# Nanobody substitutions against an L7Ae-like ribosomal protein

The target is the 50S ribosomal protein L7Ae-like protein from Bacillota, possibly a single domain of it. The binder is a 119-residue nanobody (VHH).

Target sequence: MALERLRKASKKVAGQKQALRAIKNGEAKVVLIARDAERHVIEPVVKEGSERQVEVIEVDNMVSLGKACGIKVKAAVAAILEE

Starting nanobody: QVKLQESGGGLVQPGESLTLSCAVSVRNFNKWTLGWYRQAPGKQREMVASISGDGSSNYLDSVKGRFTVSRDNTKNTVKLQMNSLKPEDTAIYYCNALLSILGLSFDYWGQGTQVTVSS

Folding the sequences together gives this model.
């Protein structure tokens, strides 16, 4: 499951800017987006991920996504770099 | 990069058939709605047929019963079977791939393939 993959990943980032950088640099294997995130935050990530052939997966909410990243705040976007 | 590659266009006589094919380079192909559009000289581009990820299809009224859209999710292809072709079907036919996710829409177009039905 996507959140479990993120939880167990050896290298990951949280946040739109960090995820976008990872996608553009060819480092992102998977990008996760939260269904309750604001669309203007999600839009460039989905566009760039699709254009770069990076898998884009929806997860239920920002709270769960942040928790899977091991951070104390919500996250709209995360990326897995190494599993 | 998302790439769409059409094939199968050509010159035919009225009443003949053609099959158009489009290879679509996307991840998670089953989440995309695929479509065929056409544009004749001096006219606006119009939707001819579409097929959603769940297989639901829609057609332009003037092609219903003659054209059939289908998709192969294992080969990432969409096809348009065009039967009983008429001169008014003459146009450049374009493949389109649409991703709708969380209220956002992203679509991509092929270069087009010419279909000419002699008059």
């Amino acid at each position: 499951m996507a959140l479990e993959r993120l939880r167990k990943a050896s290298k990951k980032v949280a946040g739109q800017k960090q995820a976008l950088r990872a996608i553009k640099n060819g480092e992102a294997k998977v990008v996760l987006i939260a269904r309750d995130a604001e669309r203007h935050v999600i839009e460039p990530v989905v566009k760039e991920g699709s254009e770069r052939q990076v898998e884009v997966i929806e997860v239920d909410n920002m709270v769960s996504l942040g928790k899977a990243c091991g951070i104390k705040v919500k996250a709209a976007v995360a990326a897995i770099l190494e599993e | 990069q998302v790439k769409l590659q059409e094939s199968g266009g050509g010159l035919v006589q009225p009443g003949e058939s053609l099959t158009l094919s489009c290879a679509v380079s996307v991840r998670n192909f089953n989440k995309w709605t695929l479509g065929w559009y056409r544009q004749a000289p001096g006219k606006q581009r119009e939707m001819v047929a579409s097929i959603s990820g769940d297989g639901s299809s829609n057609y332009l009224d003037s092609v219903k019963g003659r054209f059939t859209v289908s998709r192969d999710n294992t080969k990432n292809t969409v096809k348009l079977q065009m039967n009983s072709l008429k001169p008014e079907d003459t146009a450049i036919y374009y493949c389109n791939a649409l991703l709708s996710i969380l209220g956002l829409s992203f679509d991509y177009w092929g270069q087009g393939t010419q279909v000419t039905v002699s008059s």

Numbering runs sequentially along each chain rather than following an antibody scheme. Every structure and outcome here is computed, and none is measured in an assay.

The target's site combines a helical face (R39, I42, E43, V46, K47, S50, E51), strand residues (I33, A34, V56, I57, E58) and loop residues (R35, Q53, V54, E55). The nanobody's CDR3 starts out lying across the helix and strands through I101, L102, L104, F106 and Y108. Its framework residues Q1 and S25, along with R27 in CDR1, meet the target around E51 and Q53.

Substitutions are always in the nanobody. Each mutant is built on and compared with the baseline, meaning the best design so far.

## W32E

W32E yields a far looser predicted binder. The CDR1 tryptophan only grazes the target's S50, yet with glutamate the model cannot settle on a docked arrangement. So light a contact doesn't explain the loss, though the ring may support the neighbouring loops.

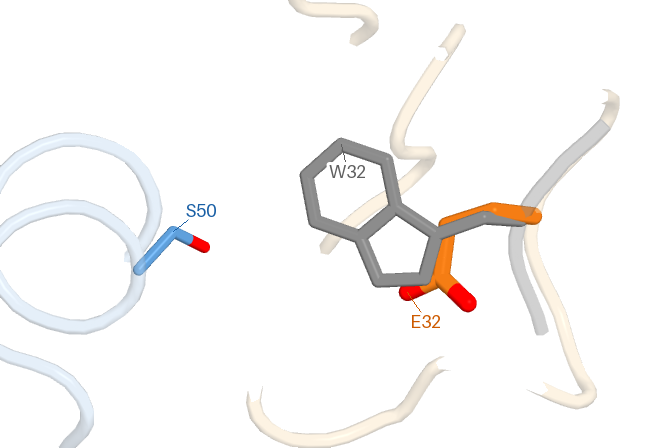
W32E overlaid on the earlier pose beside target S50, with the old side chain gray, the new one orange and target residues blue. Only one of the repeated predictions is pictured each time, with dashes for its possible hydrogen bonds; the text counts only contacts that most of the models share.

## L102D/F106I

With L102D/F106I present, the predicted hold loosens sharply, and no reliable pose remains. In CDR3, L102 normally rests against the target's I33, R35, R39, I42 and E58, while F106 covers its E43, V46 and K47. Both patches change at once, so this mutant cannot apportion the blame.

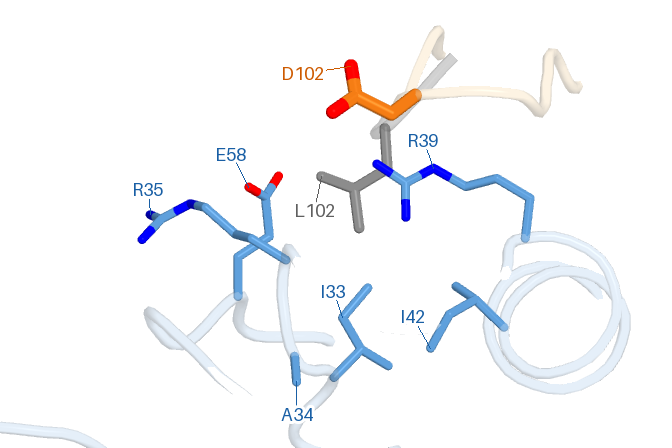
L102D overlaid on the earlier pose, with target I33, A34, R35, R39, I42 and E58.

## F106H

The F106H mutant is predicted to engage the target much less strongly than the baseline, and its placement becomes uncertain. Histidine keeps a ring, but a smaller, more polar one. It probably makes a poor cover for the target's V46 and the hydrocarbon stems of E43 and K47.

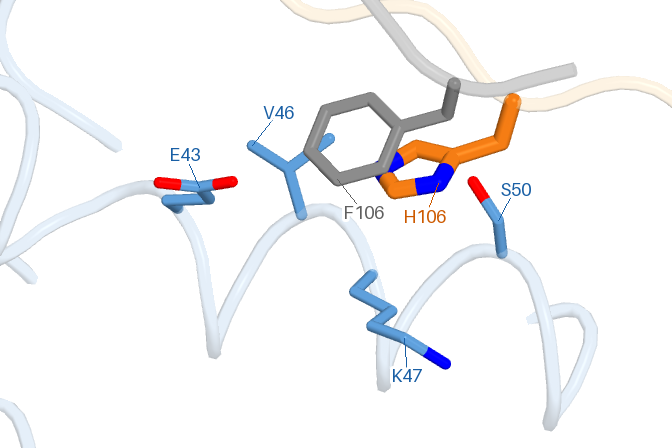
F106H with target E43, V46, K47 and S50.

## W32M/I101M

W32M/I101M gives a weaker binder in the prediction. M32 has no lasting target contact, and M101 trades isoleucine's packing on the target's I33 and V46 for V56, keeping E58. The nanobody's L104 picks up V46, but its F106 loses the target's E43 and its Y108 loses E51. Flexible methionines may fit less snugly, although either substitution could be responsible.

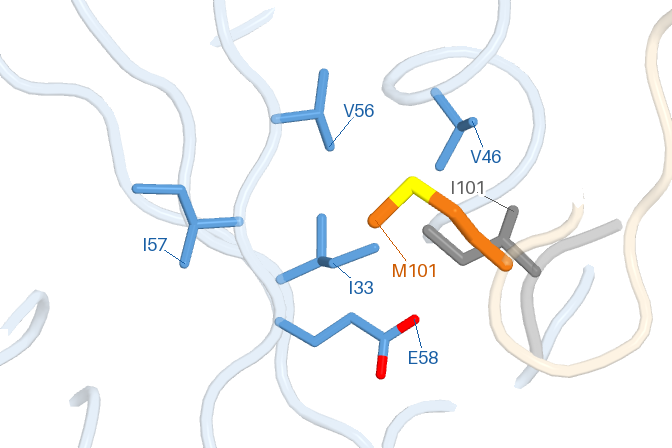
I101M with target I33, V46, V56, I57 and E58.

## L102D

Given L102D alone, the modelled grip weakens drastically, leaving no dependable pose. This substitution is therefore damaging even without F106I. Aspartate puts a short, charged group where leucine meets the target's I33 and I42, close to acidic E58. The nearby target arginines apparently cannot compensate.

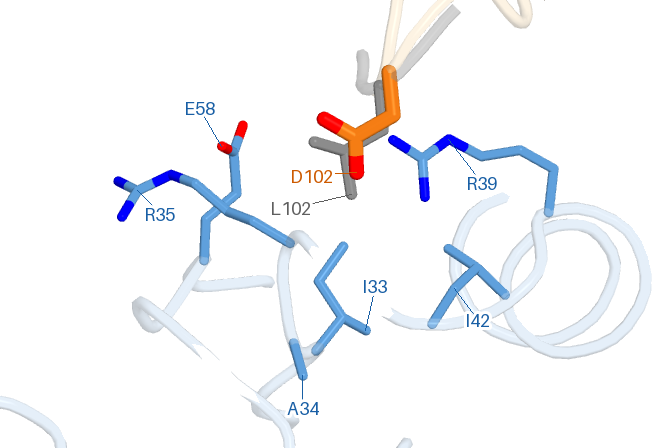
L102D overlaid on the earlier pose among target I33, A34, R35, R39, I42 and E58.

## N28S

The N28S mutant engages the target more strongly in the model and becomes the baseline. The CDR1 asparagine brushes the target's E55 and V56, and serine brushes only E55. The gains come elsewhere: the nanobody's R27 packs against E55, its K31 hydrogen-bonds to the V56 backbone, and its Y108 hydrogen-bonds to target E51. A smaller side chain plausibly lets CDR1 settle against the strand.

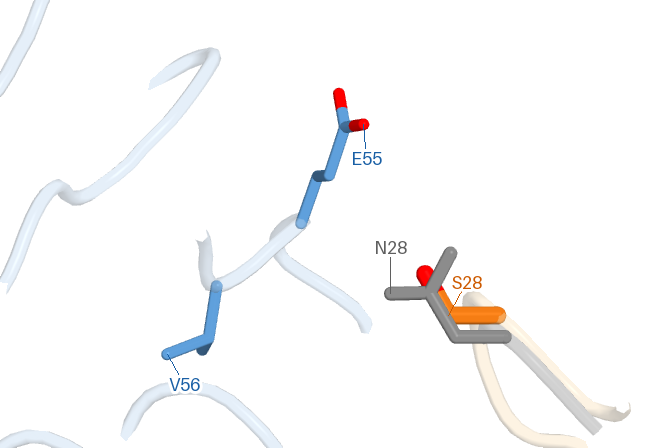
N28S beside target E55 and V56.

## K31R

K31R yields a binder predicted to be about equal to the baseline, so lysine stays. This CDR1 position exchanges a hydrogen bond to the target's V56 backbone for a salt bridge with its E58. One polar contact seems to be worth roughly the other.

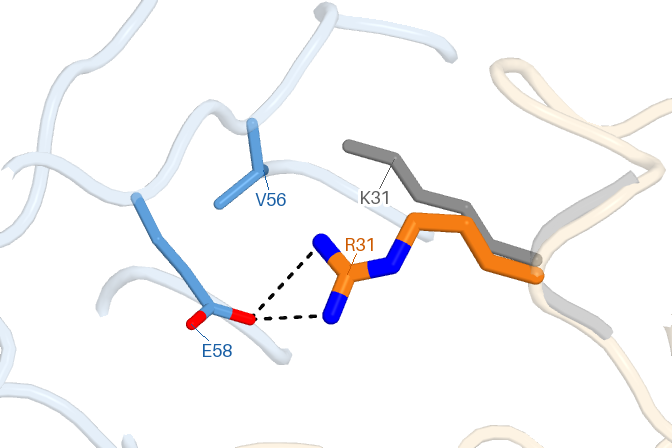
K31R with target V56 and E58.

## Y108V

Once Y108V is in place, the computed hold loosens. The CDR3 tyrosine both packs against the target's E51 and hydrogen-bonds to it, whereas valine, short and without a hydroxyl, makes no steady contact. The nanobody's V2 gains packing and a backbone hydrogen bond with E51 as Q1 loses its own bond there, a reshuffle that apparently falls short.

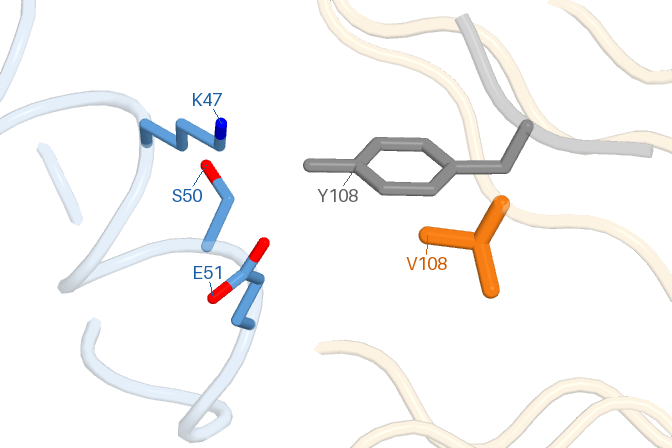
Y108V with target K47, S50 and E51.

## L104N

The L104N mutant is expected to bind far less strongly than the baseline, with no convincing docking. This CDR3 leucine sits on the target's R39, I42 and E43. Asparagine is similar in size but polar, which suggests that the spot needs a nonpolar surface despite its charged residues.

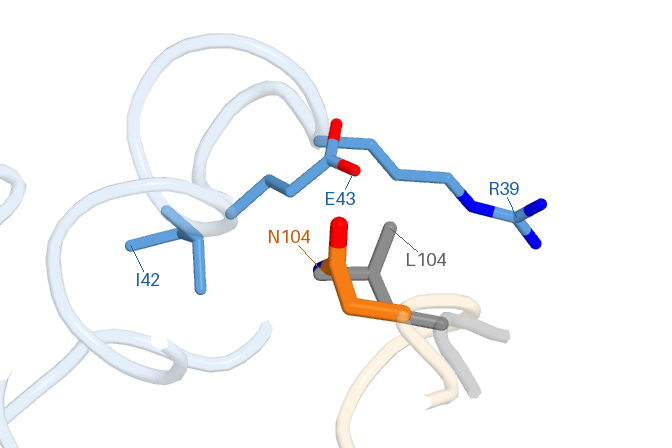
L104N with target R39, I42 and E43.

## R27E/F106Y

R27E/F106Y produces a much looser predicted binder in a shifted pose. R27 had lain along the target's Q53, V54 and E55, while E27 forms a salt bridge with its R5, bonds through the backbone to E55 and touches I57. Y106 keeps target V46 and K47 but swaps E43 for S50.

The nanobody's Q1 and V2 regroup on target Q53, and the earlier hydrogen bonds from Q1 and K31 disappear. Neither substitution is isolated, but a new salt bridge clearly doesn't guarantee a better prediction.

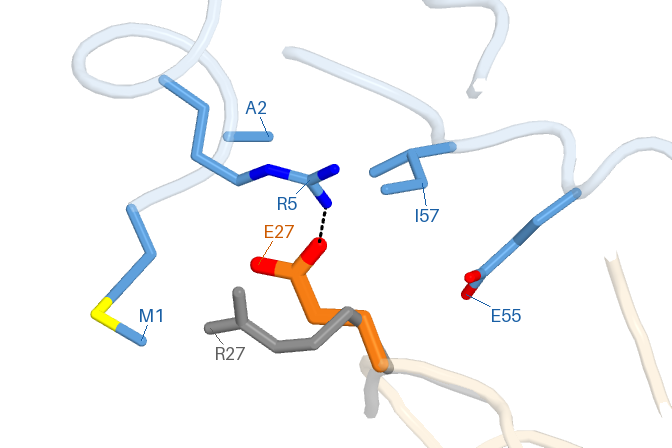
R27E with target M1, A2, R5, E55 and I57, the old binder overlaid on the new pose.

## Y108D

With Y108D, the predicted hold slackens severely and the model finds no trustworthy pose. Like valine, aspartate lacks the ring and reach that tyrosine offers the target's E51. It also brings a negative charge toward that glutamate, which may be why it fares worse than valine.

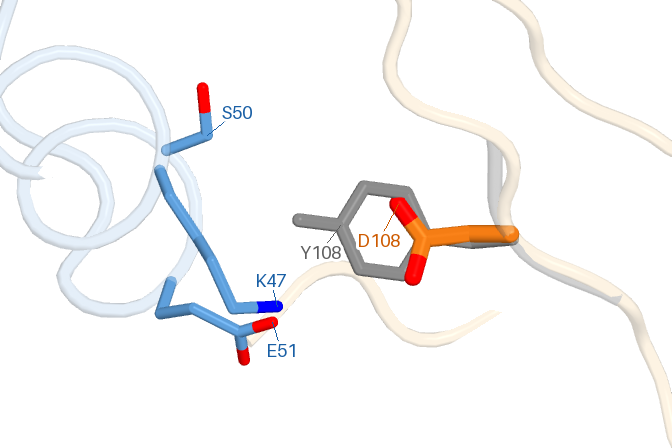
Y108D overlaid on the earlier pose, with target K47, S50 and E51.

## L102N/L104P

The L102N/L104P mutant binds far more weakly in the prediction, again without a settled placement. Both leucines covering the target's R39 and I42 are gone. Asparagine adds polarity and proline may distort CDR3, but their effects can't be separated.

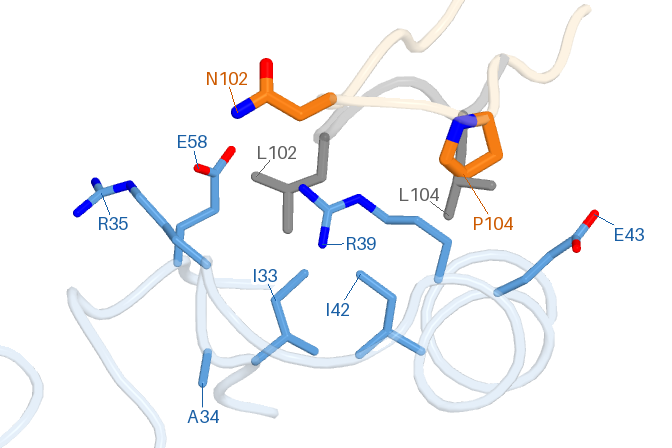
L102N/L104P overlaid on the earlier pose, with target I33, A34, R35, R39, I42, E43 and E58.

## L99M

L99M makes for a looser modelled binder. This CDR3 leucine only skims the target's V46 and S50, and methionine keeps no regular contact. The nanobody's F106 moves from target E43 to S50, its R27 loses E55, and its K31 loses the V56 hydrogen bond. Such scattered changes suggest that L99 helps position both loops.

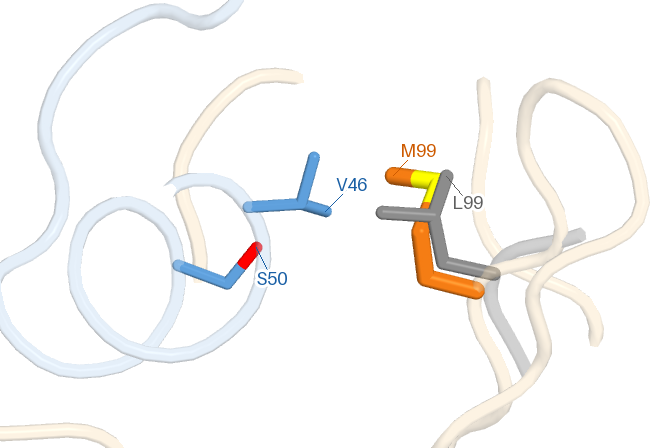
L99M near target V46 and S50.

## L34M/D107Q

When L34M/D107Q is present, the predicted hold tightens, and both substitutions join the baseline. Neither position, 34 in CDR1 or 107 in CDR3, steadily touches the target before or after. The only gain is the nanobody's V2 packing on target E51, so the contacts explain little. Altered internal packing or one less negative charge could help, but neither is tested alone.

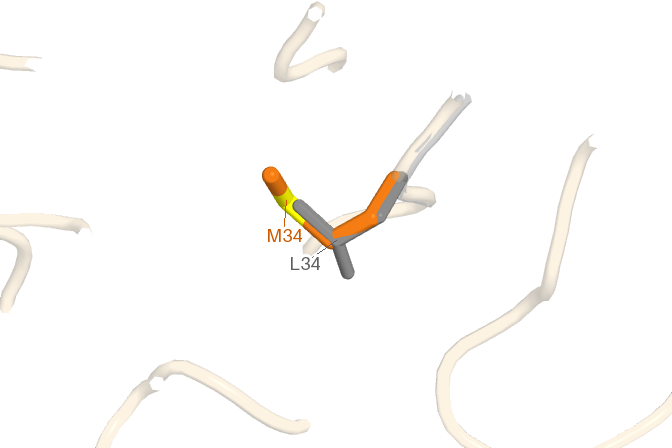
L34M, with no target residue close enough to be drawn.

## S28D

The S28D mutant is computed to engage the target less strongly than the baseline. Serine makes only a glancing contact with the target's E55, and aspartate sets a like charge beside it. Repulsion is the likely cost. Of the three residues seen here, the small neutral one does best.

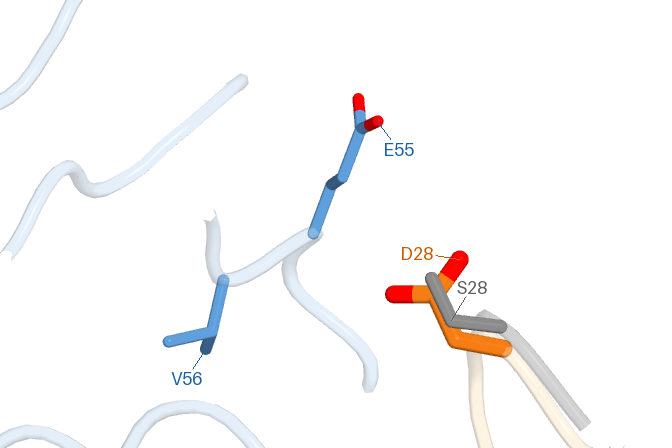
S28D beside target E55 and V56.

## F106N

F106N yields a far weaker predicted binder that no longer docks convincingly. The phenyl ring's packing across the target's E43, V46 and K47 has no obvious replacement in a small amide. As with histidine, the likely problem is too little nonpolar surface.

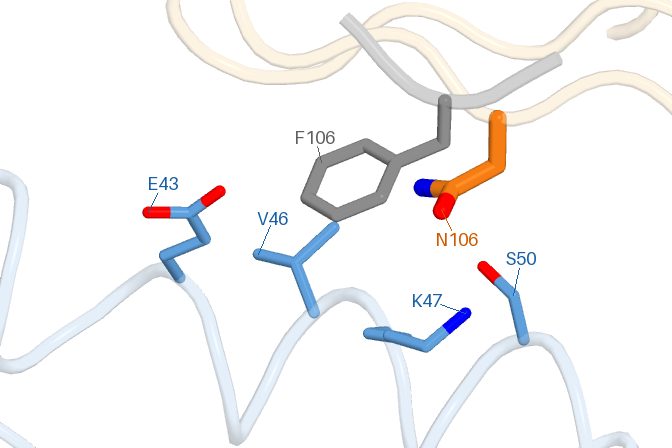
F106N with target E43, V46, K47 and S50.

## R27A

Provided R27A is present, the hold is expected to tighten, and this mutant becomes the baseline. Arginine by now has a salt bridge with the target's E55, besides packing on Q53, V54 and E55. Alanine keeps only the Q53 and V54 packing. The contacts alone don't explain the gain, though a compact residue may sit more easily against this loop.

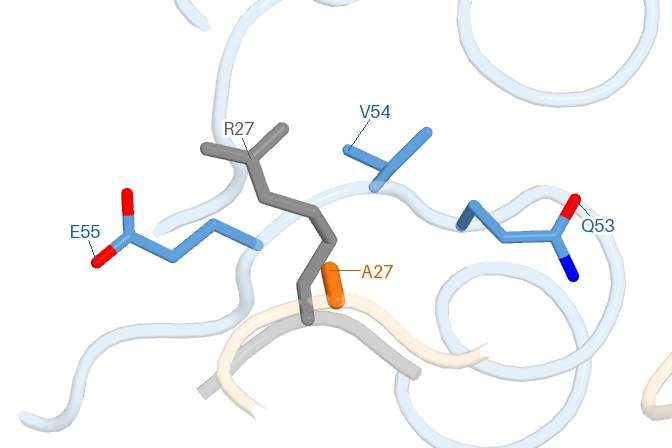
R27A with target Q53, V54 and E55.

## W32S

The W32S mutant engages the target much less strongly in the model. Tryptophan packs on the target's S50 in this baseline, but serine has no stable contact and the pose moves. The nanobody's Q1 and S25 lose their hydrogen bonds at target E51 and Q53, while its V2 settles against Q53 and E55. Every mutant lacking W32 has fared worse, consistent with its bulk bracing the interface.

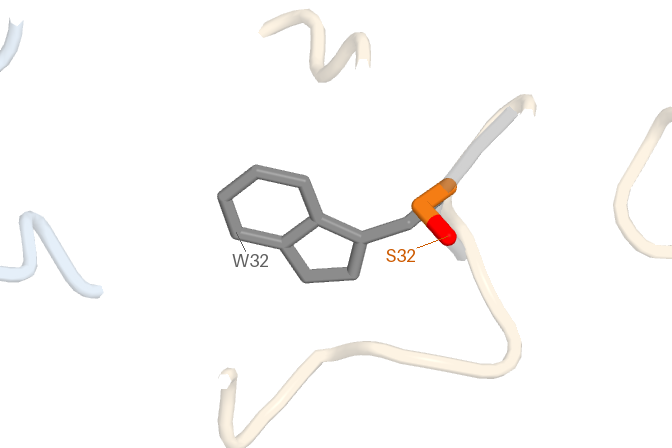
W32S with the old binder overlaid on the new pose and no target residue near enough to be drawn.

## K31I/L102Q

K31I/L102Q gives a looser predicted binder. I31 cannot make lysine's hydrogen bond and merely brushes the target's V56. Q102 keeps most of leucine's contacts, including the backbone hydrogen bond to target R39, and adds a bond to the A34 backbone, but stops packing on R39. Glutamine's length may explain why a pose survives here but not in the aspartate or asparagine mutants. The loss could come from either substitution.

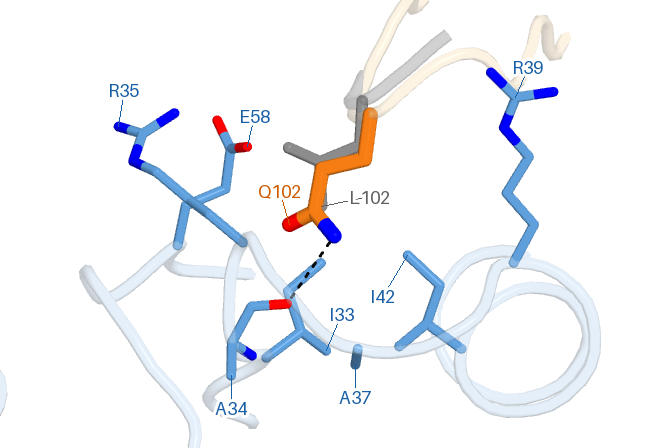
L102Q with target I33, A34, R35, A37, R39, I42 and E58.

## The resulting design

The best design carries R27A/N28S/L34M/D107Q. It is predicted to bind far better than the starting nanobody, with a confidently modelled interface.

Final nanobody: QVKLQESGGGLVQPGESLTLSCAVSVASFNKWTMGWYRQAPGKQREMVASISGDGSSNYLDSVKGRFTVSRDNTKNTVKLQMNSLKPEDTAIYYCNALLSILGLSFQYWGQGTQVTVSS

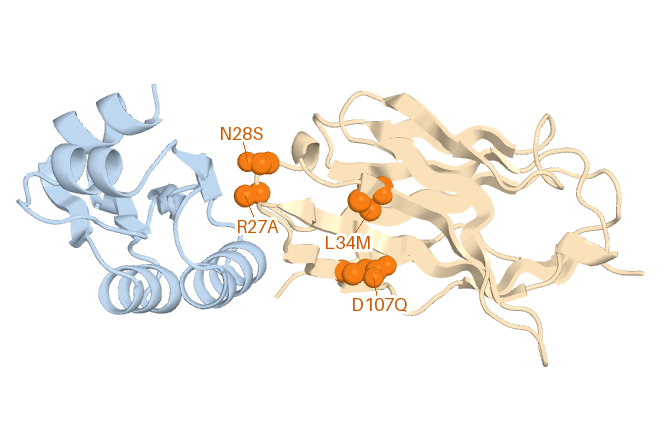
The final complex, with the target pale blue, the nanobody pale orange and the side chains that differ from the start as orange spheres.

## What this target wants

The predictions favor a hydrophobic CDR3. The nanobody's I101, L102, L104 and F106 cover the target's I33, I42 and V46 and the stems of the surrounding charged residues. Single substitutions support leucine at 102 and 104 and phenylalanine at 106, while the case for I101 rests on its contacts and one double mutant. Tyrosine at 108 supplies the reach to hydrogen-bond with target E51, and W32 and L99 appear to matter more than their modest contacts suggest.

In CDR1, the model prefers small neutral residues at 27 and 28, and a long basic one at 31, lysine or arginine, able to reach the target's V56 or E58. Framework Q1, V2 and S25 secure the edge through backbone hydrogen bonds at target E51 and Q53. M34 and Q107 are favored as a pair, for unclear reasons.

The predictions disfavor polar replacements in the CDR3 patch, shrinking W32 or Y108, and acidic side chains near the target's E51, E55 or E58. Salt bridges alone are a poor guide, since gaining one brings no predicted benefit here and one improvement comes with losing one.